# Editing a nanobody against a DUF4189 protein

The target was a DUF4189 domain-containing protein from Stenotrophomonas.

Target sequence: MGCAPIPGASSGGAAQQSPPPPPQPTGEWIKTWGGIAVSASTSDAGVSTGHRSKKEAERKAVSECAASGASDCKVSMTYFNQCVSWVIPSGRTGNGLSGIGTGPTPGDAERAAQGVCKNDKPGACAPVYANCTEPLFRKY

Starting nanobody, numbered sequentially along the chain: QVQLVETGGGLVQPGGSLRLSCTASGFGSLPYFATWYRQAPGKQRELVAVITRNGDEKNYTDSVRGRFTISRDNTKNMVYLQMNSLKPEDTAVYYCNVLIRGSWGQGTQVTVSS

A model of the two together, with the target as the first chain:
Amino acid sequence: MGCAPIPGASSGGAAQQSPPPPPQPTGEWIKTWGGIAVSASTSDAGVSTGHRSKKEAERKAVSECAASGASDCKVSMTYFNQCVSWVIPSGRTGNGLSGIGTGPTPGDAERAAQGVCKNDKPGACAPVYANCTEPLFRKY
Amino acid sequence: QVQLVETGGGLVQPGGSLRLSCTASGFGSLPYFATWYRQAPGKQRELVAVITRNGDEKNYTDSVRGRFTISRDNTKNMVYLQMNSLKPEDTAVYYCNVLIRGSWGQGTQVTVSS
Repeated sequence: MGCAPIPGASSGGAAQQSPPPPPQPTGEWIKTWGGIAVSASTSDAGVSTGHRSKKEAERKAVSECAASGASDCKVSMTYFNQCVSWVIPSGRTGNGLSGIGTGPTPGDAERAAQGVCKNDKPGACAPVYANCTEPLFRKY
Repeated sequence: QVQLVETGGGLVQPGGSLRLSCTASGFGSLPYFATWYRQAPGKQRELVAVITRNGDEKNYTDSVRGRFTISRDNTKNMVYLQMNSLKPEDTAVYYCNVLIRGSWGQGTQVTVSS
């Protein structure tokens, strides 16, 4: 079920002037997507970046994750026009929970990722991946 | 069983070079990321370098950029770290990792001292 605009609904005054039309745009900003996929059974991963659709980013990340034989690759994160950070437990055992976070800057993304990560020793989790995607301007 | 064995460490004078190797066994093919980390006494383990499966992206911590080069040979399941212009601040145990949530090996000691 979708929403449709309600045509013709307005309240008007007889003396009102319409504003001038807005300037015509000379181009558009396009989202660029990244993705992260992981295999829970093998701990392998895949990443993607710079894609113009969410589905392309997802497919590429899953494909990269599965390239070494994993059969259970799933998307863990998609993001657009922002940064991602991925951190993992930094101790000798590797026990704990990895964290993936996003934010408008690399620092924001890492803080978010560290907040999700549960380290297997005192201190910060170790970074493994970081990336940012930028909007792309396309002229008409 | 997955095993990671780091080799190539040693004692070297400042300005010298070392090449670290990582043998990853128990894999049919190496995973997407291959990484080098290091841990100096009393410090947190830090990322040094990461490389993607095809080598099309490489990244380094700022303190080693321009001096260290990560590479991998997927046919031999090997990961390498070429370390040039070594400084005393590079003294650490170096670890490779090819799993996002994997175990760590014993590492290889690098000591840079005059």

The structures here were computed rather than measured, so every effect on binding is a prediction too.

Round 1. Consider E57R, in the binder's CDR2, where Glu57 only grazed the target's Thr49. Predicted binding stayed about the same, and the starting design remained the running best. The arginine hydrogen-bonded to the target's Asn131 and Ala130 backbone, but the binder's Tyr37 lost its bond to the target's Pro127 backbone. Gains and losses may have cancelled.

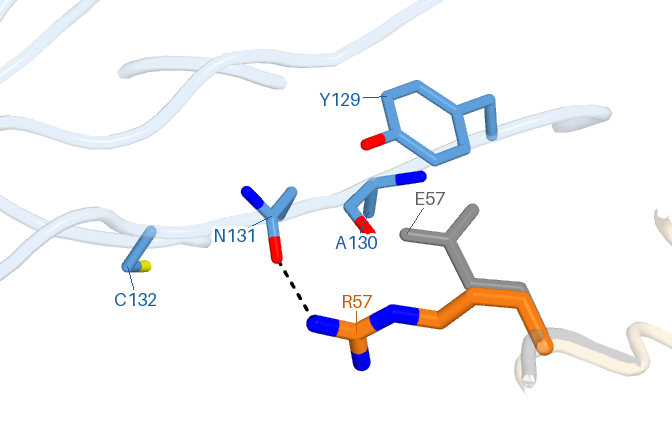
E57R near the target's Ala130 and Asn131, with the old binder overlaid on the new pose, the old side chain gray, the new one orange and target residues blue. In every panel, a dashed line is a polar contact in that particular model; the text follows the consensus of the predictions, so the two can differ.

Round 2. N54R+I100L changed CDR2's Asn54, which had no steady contact, and CDR3's Ile100, which rested against the target's Ala45, Trp86 and Val128. The pair left the predicted hold tighter and was carried forward. In a shifted pose, Arg54 formed a salt bridge with the target's Glu64, despite the positive Lys60 nearby, while Leu100 just brushed the target's Ser43. The binder's Tyr37 and Val50 picked up the target's Arg92 and Val128, respectively. Neither edit could be credited alone.

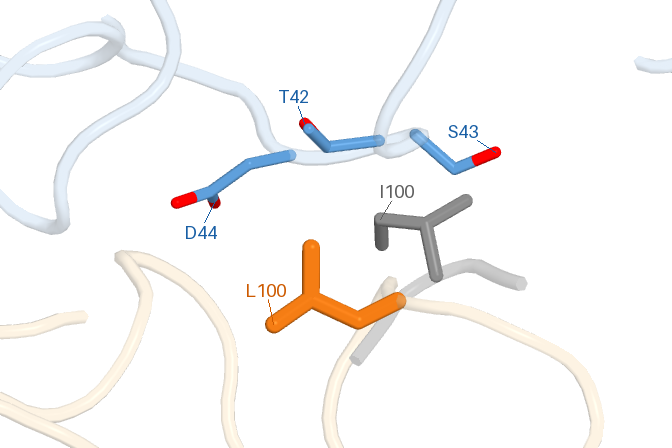
I100L near the target's Thr42, Ser43 and Asp44, with the old binder overlaid on the new pose.

Round 3. L100I+R101I altered neighboring CDR3 residues that lightly touched the target, Leu100 at Ser43 and Arg101 at Ser41 and Thr42. The variant's predicted binding underperformed the running best, and it was dropped. Ile100 lay against the target's Trp86 and made a backbone hydrogen bond to Arg92, which Ile101 only skimmed. These contacts did not explain the decline, and either edit could have caused it.

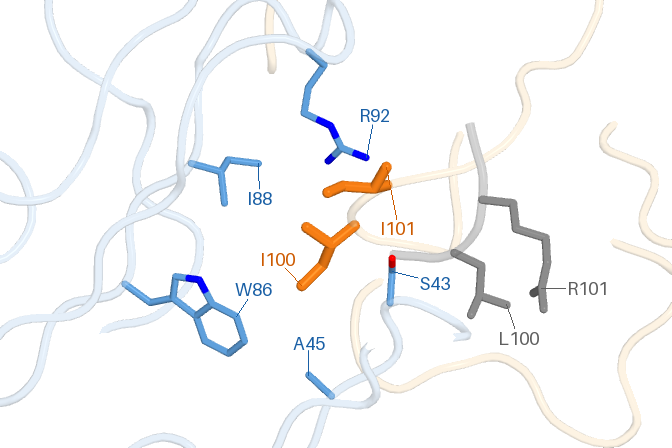
L100I+R101I near the target's Ser43, Trp86 and Arg92, with the old binder overlaid on the new pose.

Round 4. Y32N replaced a CDR1 tyrosine that lay across the target's Ala45, Gly46, Val47 and Glu64, its backbone hydrogen-bonded to Asp44. The edit weakened predicted binding and was set aside. Asn32 kept the backbone bond and added bonds to the target's Ala45 and Glu64 backbones, but the pose moved. The binder's Tyr37 let go of the target's Arg92, and its Asp56 approached both the target's Lys60 and the like-charged Glu64. The rearrangement may have cost more than the new bonds supplied.

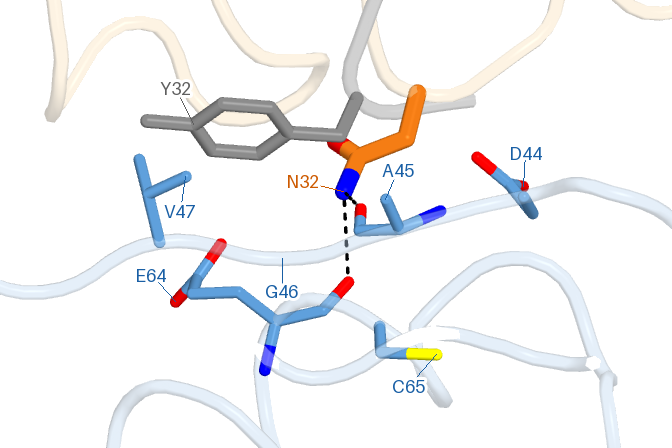
Y32N beside the target's Asp44, Ala45, Val47 and Glu64.

Round 5. Y32S put serine in place of the same tyrosine, with its Asp44 bond and broad contact on the target. Against the running best, the prediction came out better, and the edit was kept. Ser32 hydrogen-bonded to the target's Asp44, Ser68 and Glu64 backbone. The binder's Leu30 and Phe33 gained backbone bonds to the target's Ser68 and Asp44, respectively, although its Arg53 lost a salt bridge to Glu64. Serine, shorter than asparagine, probably let the loop settle close without displacing the binder.

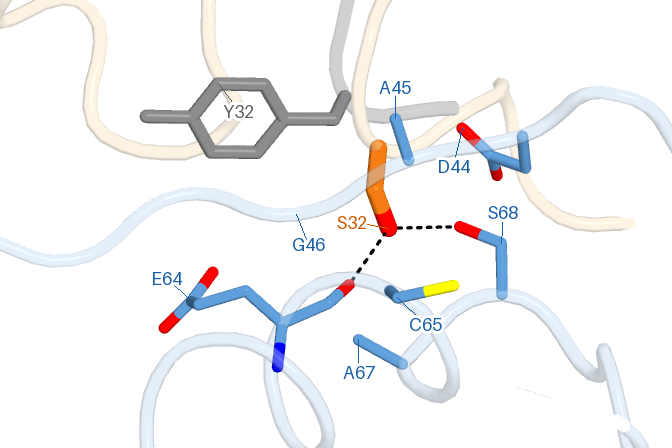
Y32S beside the target's Asp44, Glu64 and Ser68.

Round 6. L100E introduced a charge in CDR3, where Leu100 now leaned on the target's Ile88 and made a backbone bond to Arg92. With this edit, the binder ranked far below the running best in predicted binding, and it was discarded. No reliable pose emerged. A carboxylate is costly to strip of water and probably suited this partly hydrophobic spot poorly.

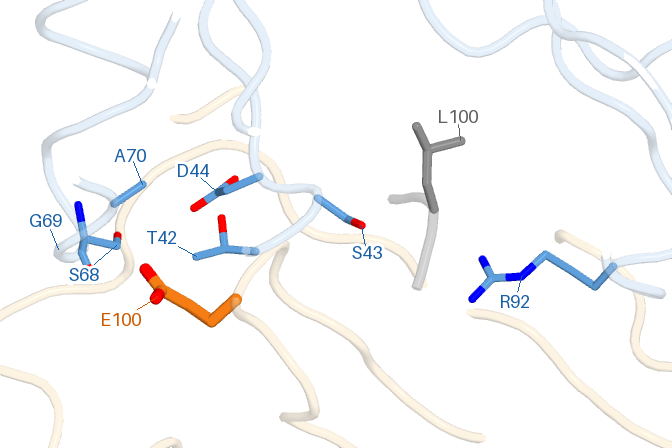
L100E, overlaid on the earlier design's pose, near the target's Ser43, Asp44 and Arg92.

Round 7. Consider R53A, which shortened a CDR2 arginine lying along the target's Glu64 and Ala67 and hydrogen-bonding to Ser68. Predicted binding worsened sharply, so arginine stayed. Ala53 managed only a backbone bond to the target's Glu64. The pose shifted, and the binder's Ser32 and Phe33 both lost their bonds to the target's Asp44. The long side chain seemed to brace the binder against the target's helix, keeping CDR1 in position.

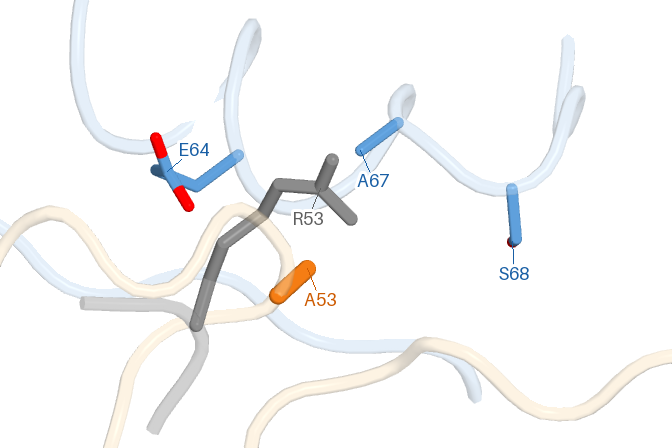
R53A beside the target's Glu64, Ala67 and Ser68.

Round 8. A34I enlarged a CDR1 residue with no steady target contact. It left the modelled hold tighter and joined the running best. Ile34 made no steady contact either. Elsewhere, the binder's Leu47, Asn59 and Val98 reached the target's Ala126, Pro127 and Asp44, respectively, while several hydrogen bonds to its Ser68 disappeared. The effect was presumably indirect, perhaps through fuller packing inside the nanobody.

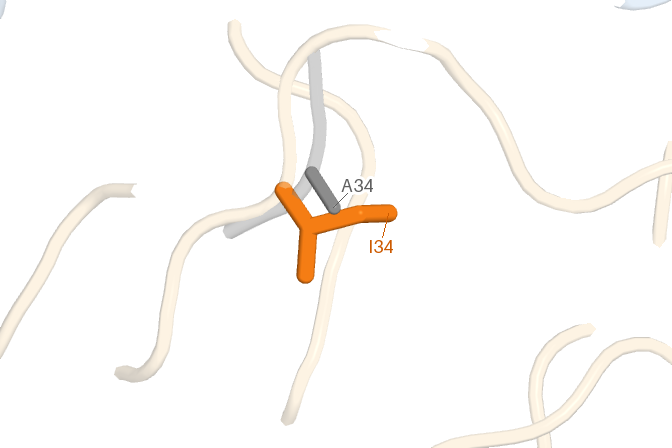
A34I, with no target residue close enough to be drawn.

Round 9. N59I replaced the CDR2 asparagine that had just gained a hydrogen bond to the target's Pro127 backbone. The variant's predicted binding outperformed the running best, and the edit was carried forward. Ile59 settled against the target's Pro127, Val128 and Tyr129, and the binder's Glu57 gained a hydrogen bond to that tyrosine. Covering this largely nonpolar strand was probably worth more than the asparagine's bond.

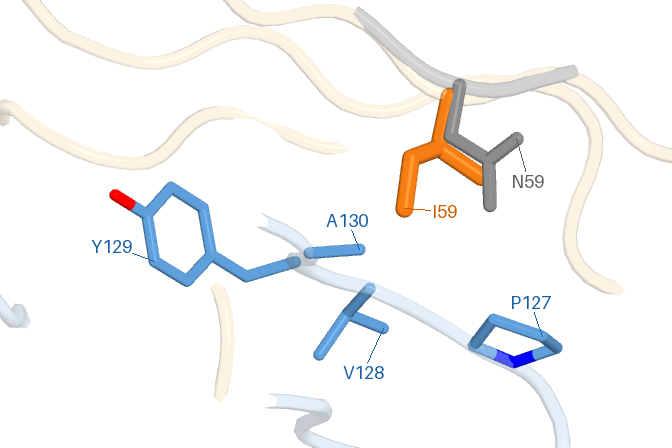
N59I beside the target's Pro127, Val128 and Tyr129.

Round 10. F33K swapped out a CDR1 phenylalanine that nestled among the target's Ala45, Val47, Trp86 and Tyr129, its backbone bonded to Asp44. The edit greatly weakened predicted binding and was rejected. The variant could not be placed on the target with confidence. Lysine likely failed to replace the ring's broad surface while bringing a charge into a hydrophobic patch.

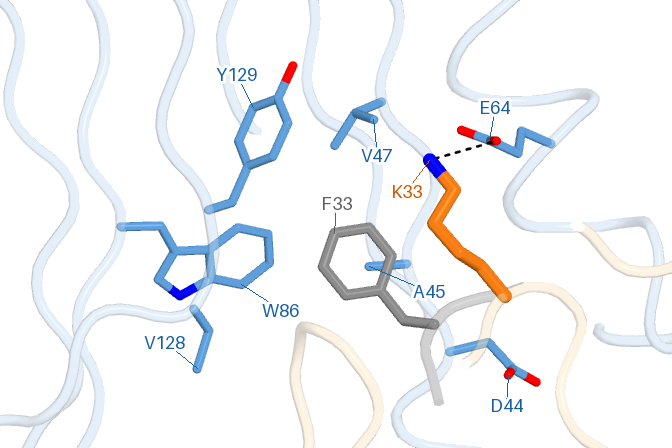
F33K near the target's Ala45, Val47, Trp86 and Tyr129.

Round 11. V50I added one carbon to the CDR2 valine resting on the target's Val128. Compared with the running best, the prediction was far worse, and valine was retained. Ile50 met the target's Tyr129 instead, in a shifted pose where the binder's Ser32 and Phe33 lost their bonds to the target's Asp44. The site appeared to have little spare room, even for similar chemistry.

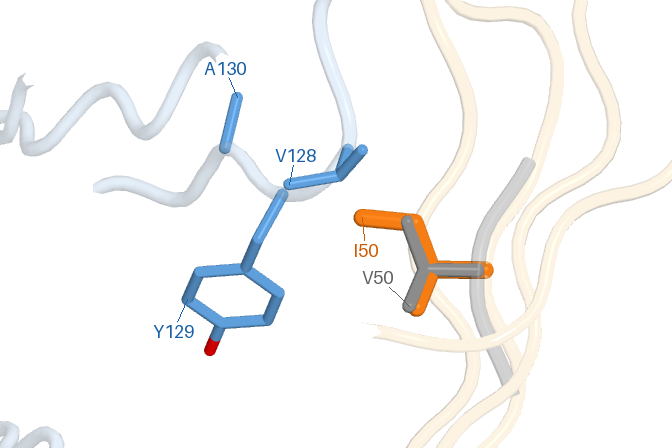
V50I near the target's Val128 and Tyr129, with the old binder overlaid on the new pose.

Round 12. G28T+P31G changed two CDR1 residues: Gly28, without a steady contact, and Pro31, which grazed the target's Asp44 and Ser68. With both edits, the binder ranked alongside the running best in predicted binding, and neither was adopted. Thr28 stayed clear of the target, and Gly31 brushed the same residues as the proline. Both positions seemed peripheral to the interface.

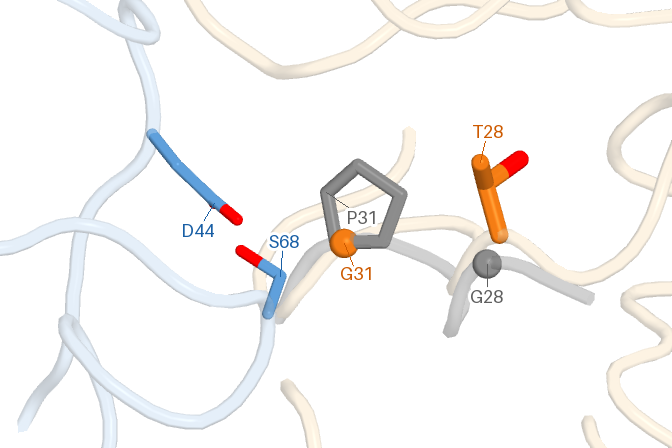
G28T+P31G with the target's Asp44 and Ser68.

Round 13. Consider V50D, which put an acid where the binder's Val50 met the target's Val128. Predicted binding fell steeply, and the edit was dropped. No trustworthy pose was found. Aspartate is close to valine in size, so the likelier problem was burying a charge against a hydrocarbon side chain.

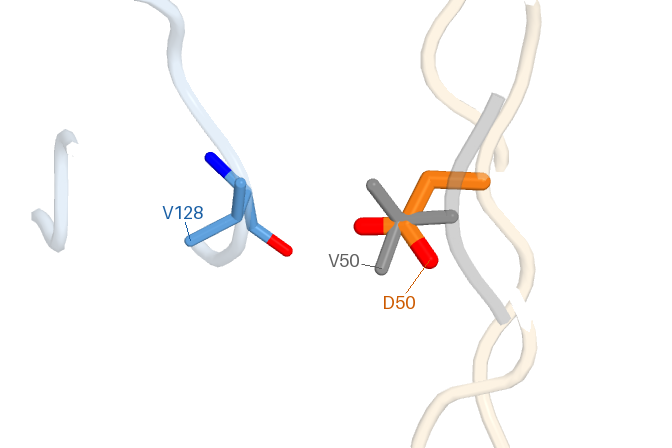
V50D near the target's Val128.

Round 14. I59V trimmed the CDR2 isoleucine covering the target's Pro127, Val128 and Tyr129. It left the predicted hold about as it was, and isoleucine stayed. Val59 kept the first two contacts but no longer reached the target's Tyr129. Nonpolar cover over the proline and valine was apparently enough.

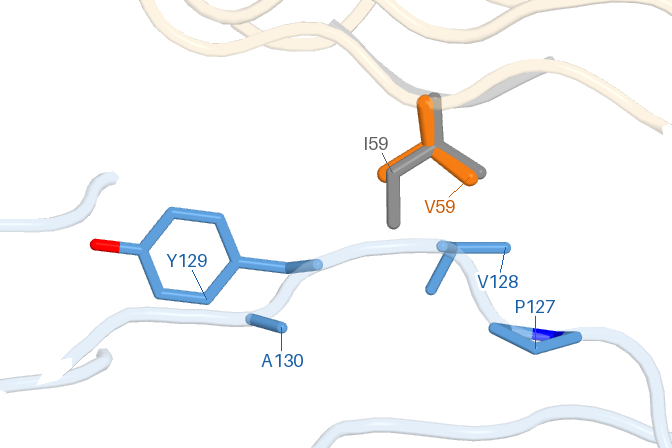
I59V beside the target's Pro127, Val128 and Tyr129.

Round 15. V50I+E57L changed the binder's Val50, on the target's Val128, together with Glu57, which now lay against the target's Tyr129 and hydrogen-bonded to it and Asn131. The variant's predicted binding badly underperformed the running best, and it was discarded. Ile50 and Leu57 still touched their nonpolar partners, but the hydrogen bonds were gone. The binder's Phe33 lost the target's Trp86, and its Thr52 lost Val47 and Tyr129. V50I alone had already caused a large drop, so the leucine's share remained unclear.

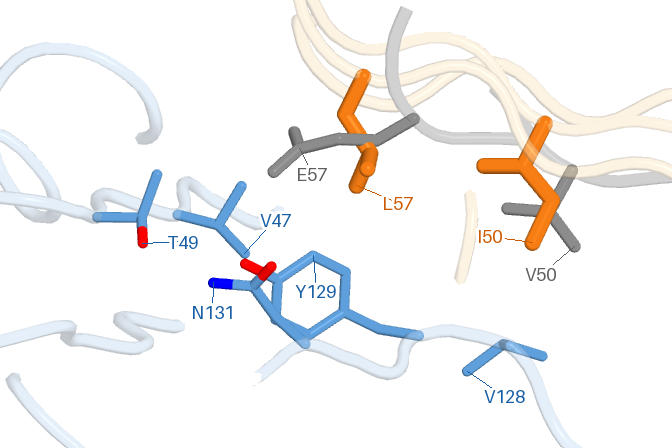
V50I+E57L near the target's Val128, Tyr129 and Asn131.

Round 16. F33V placed a smaller hydrophobic residue where the binder's Phe33 spanned the target's Ala45, Val47, Trp86 and Tyr129. It severely weakened predicted binding and was not kept. Val33 touched only the target's Gly46 and Val47. The pose moved, separating the binder's Tyr37 from the target's Arg92 and its Val50 from Val128. Taken with the lysine result, this suggested that the site needed the ring's size and shape as well as nonpolar character.

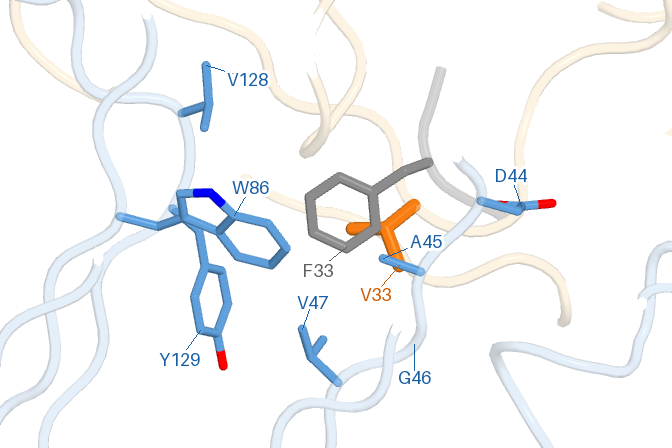
F33V near the target's Gly46, Val47, Trp86 and Tyr129.

Round 17. L99I moved the branch point of a CDR3 side chain lying against the target's Trp86 and Val128. Against the running best, the prediction was roughly equivalent, so leucine remained. Ile99 held both contacts, added the target's Asp44 and made a backbone bond to its Arg92. Either isomer seemed able to cover the patch, and the extra contacts brought no clear predicted gain.

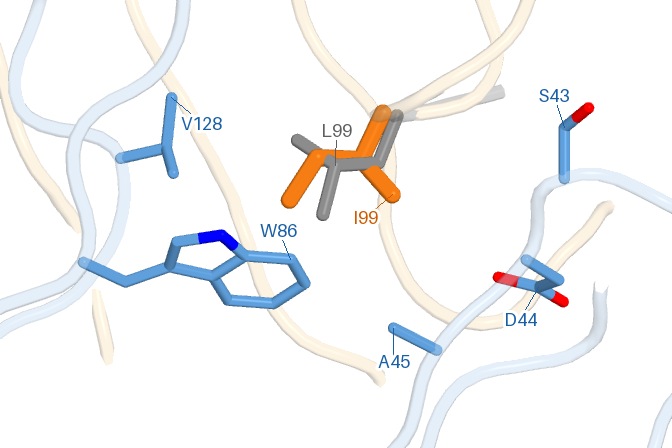
L99I beside the target's Asp44, Trp86 and Val128.

Round 18. R101H replaced a CDR3 arginine whose backbone hydrogen-bonded to the target's Arg92. With this edit, the binder ranked level with the running best in predicted binding, and it was not adopted. His101 rested on the target's Gly94, while the binder's Val98 took up a backbone bond to Arg92. The arginine side chain probably contributed little that histidine could not match.

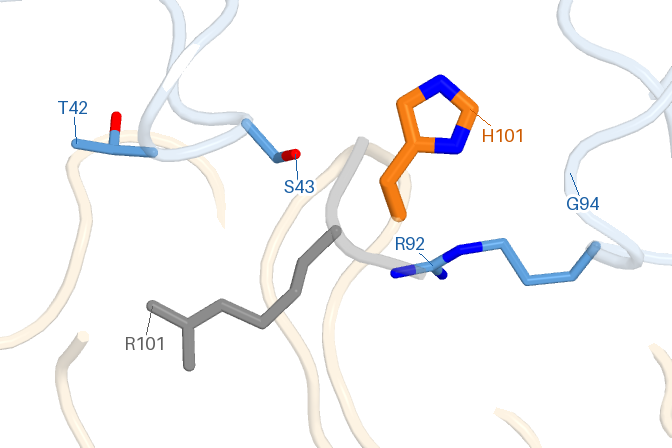
R101H near the target's Arg92 and Gly94.

The overall best was the design from round 9, carrying Y32S+A34I+N54R+N59I+I100L. Its predicted binding was far better than the starting nanobody's, and its interface was modelled with confidence.

Final sequence: QVQLVETGGGLVQPGGSLRLSCTASGFGSLPSFITWYRQAPGKQRELVAVITRRGDEKIYTDSVRGRFTISRDNTKNMVYLQMNSLKPEDTAVYYCNVLLRGSWGQGTQVTVSS

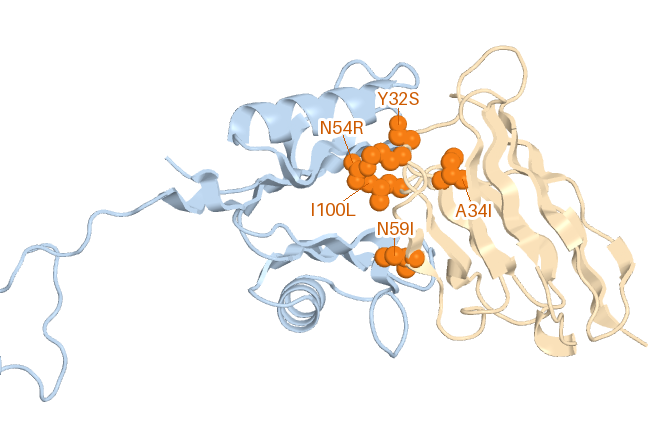
The final complex, with the target pale blue, the binder pale orange and the side chains that differ from the start as orange spheres.

The predictions favor a binder that closely covers the target's hydrophobic strand surface around Val47, Trp86, Val128 and Tyr129. On the binder, that means a phenylalanine ring at 33, a compact valine at 50, and leucine or isoleucine at 99. Isoleucine or valine at 59 extends the cover to the target's Pro127, while the binder's Leu100 meets Trp86 and forms a backbone bond with Ser43.

Around that core, they favor a small serine at binder position 32, with CDR1's backbone bonded to the target's Asp44, and the long Arg53 lying along the target's helix at Glu64 and Ala67. Isoleucine at 34 appears to help indirectly. Arg54 arrived together with Leu100 and made no steady contact in the final model, so its own value is uncertain. The binder's Tyr37 and Trp104 meet the target's Arg92, and its Glu57 bonds to Tyr129 and Asn131, though none of the three was shown to be essential.

The predictions argue against lysine or valine at binder position 33, acids at 50 or 100, extra bulk at 50, asparagine at 32 and cutting Arg53 back to alanine. Even a change of one carbon in the core could be costly, whereas positions 28, 31 and 101 tolerated some substitutions without a predicted gain.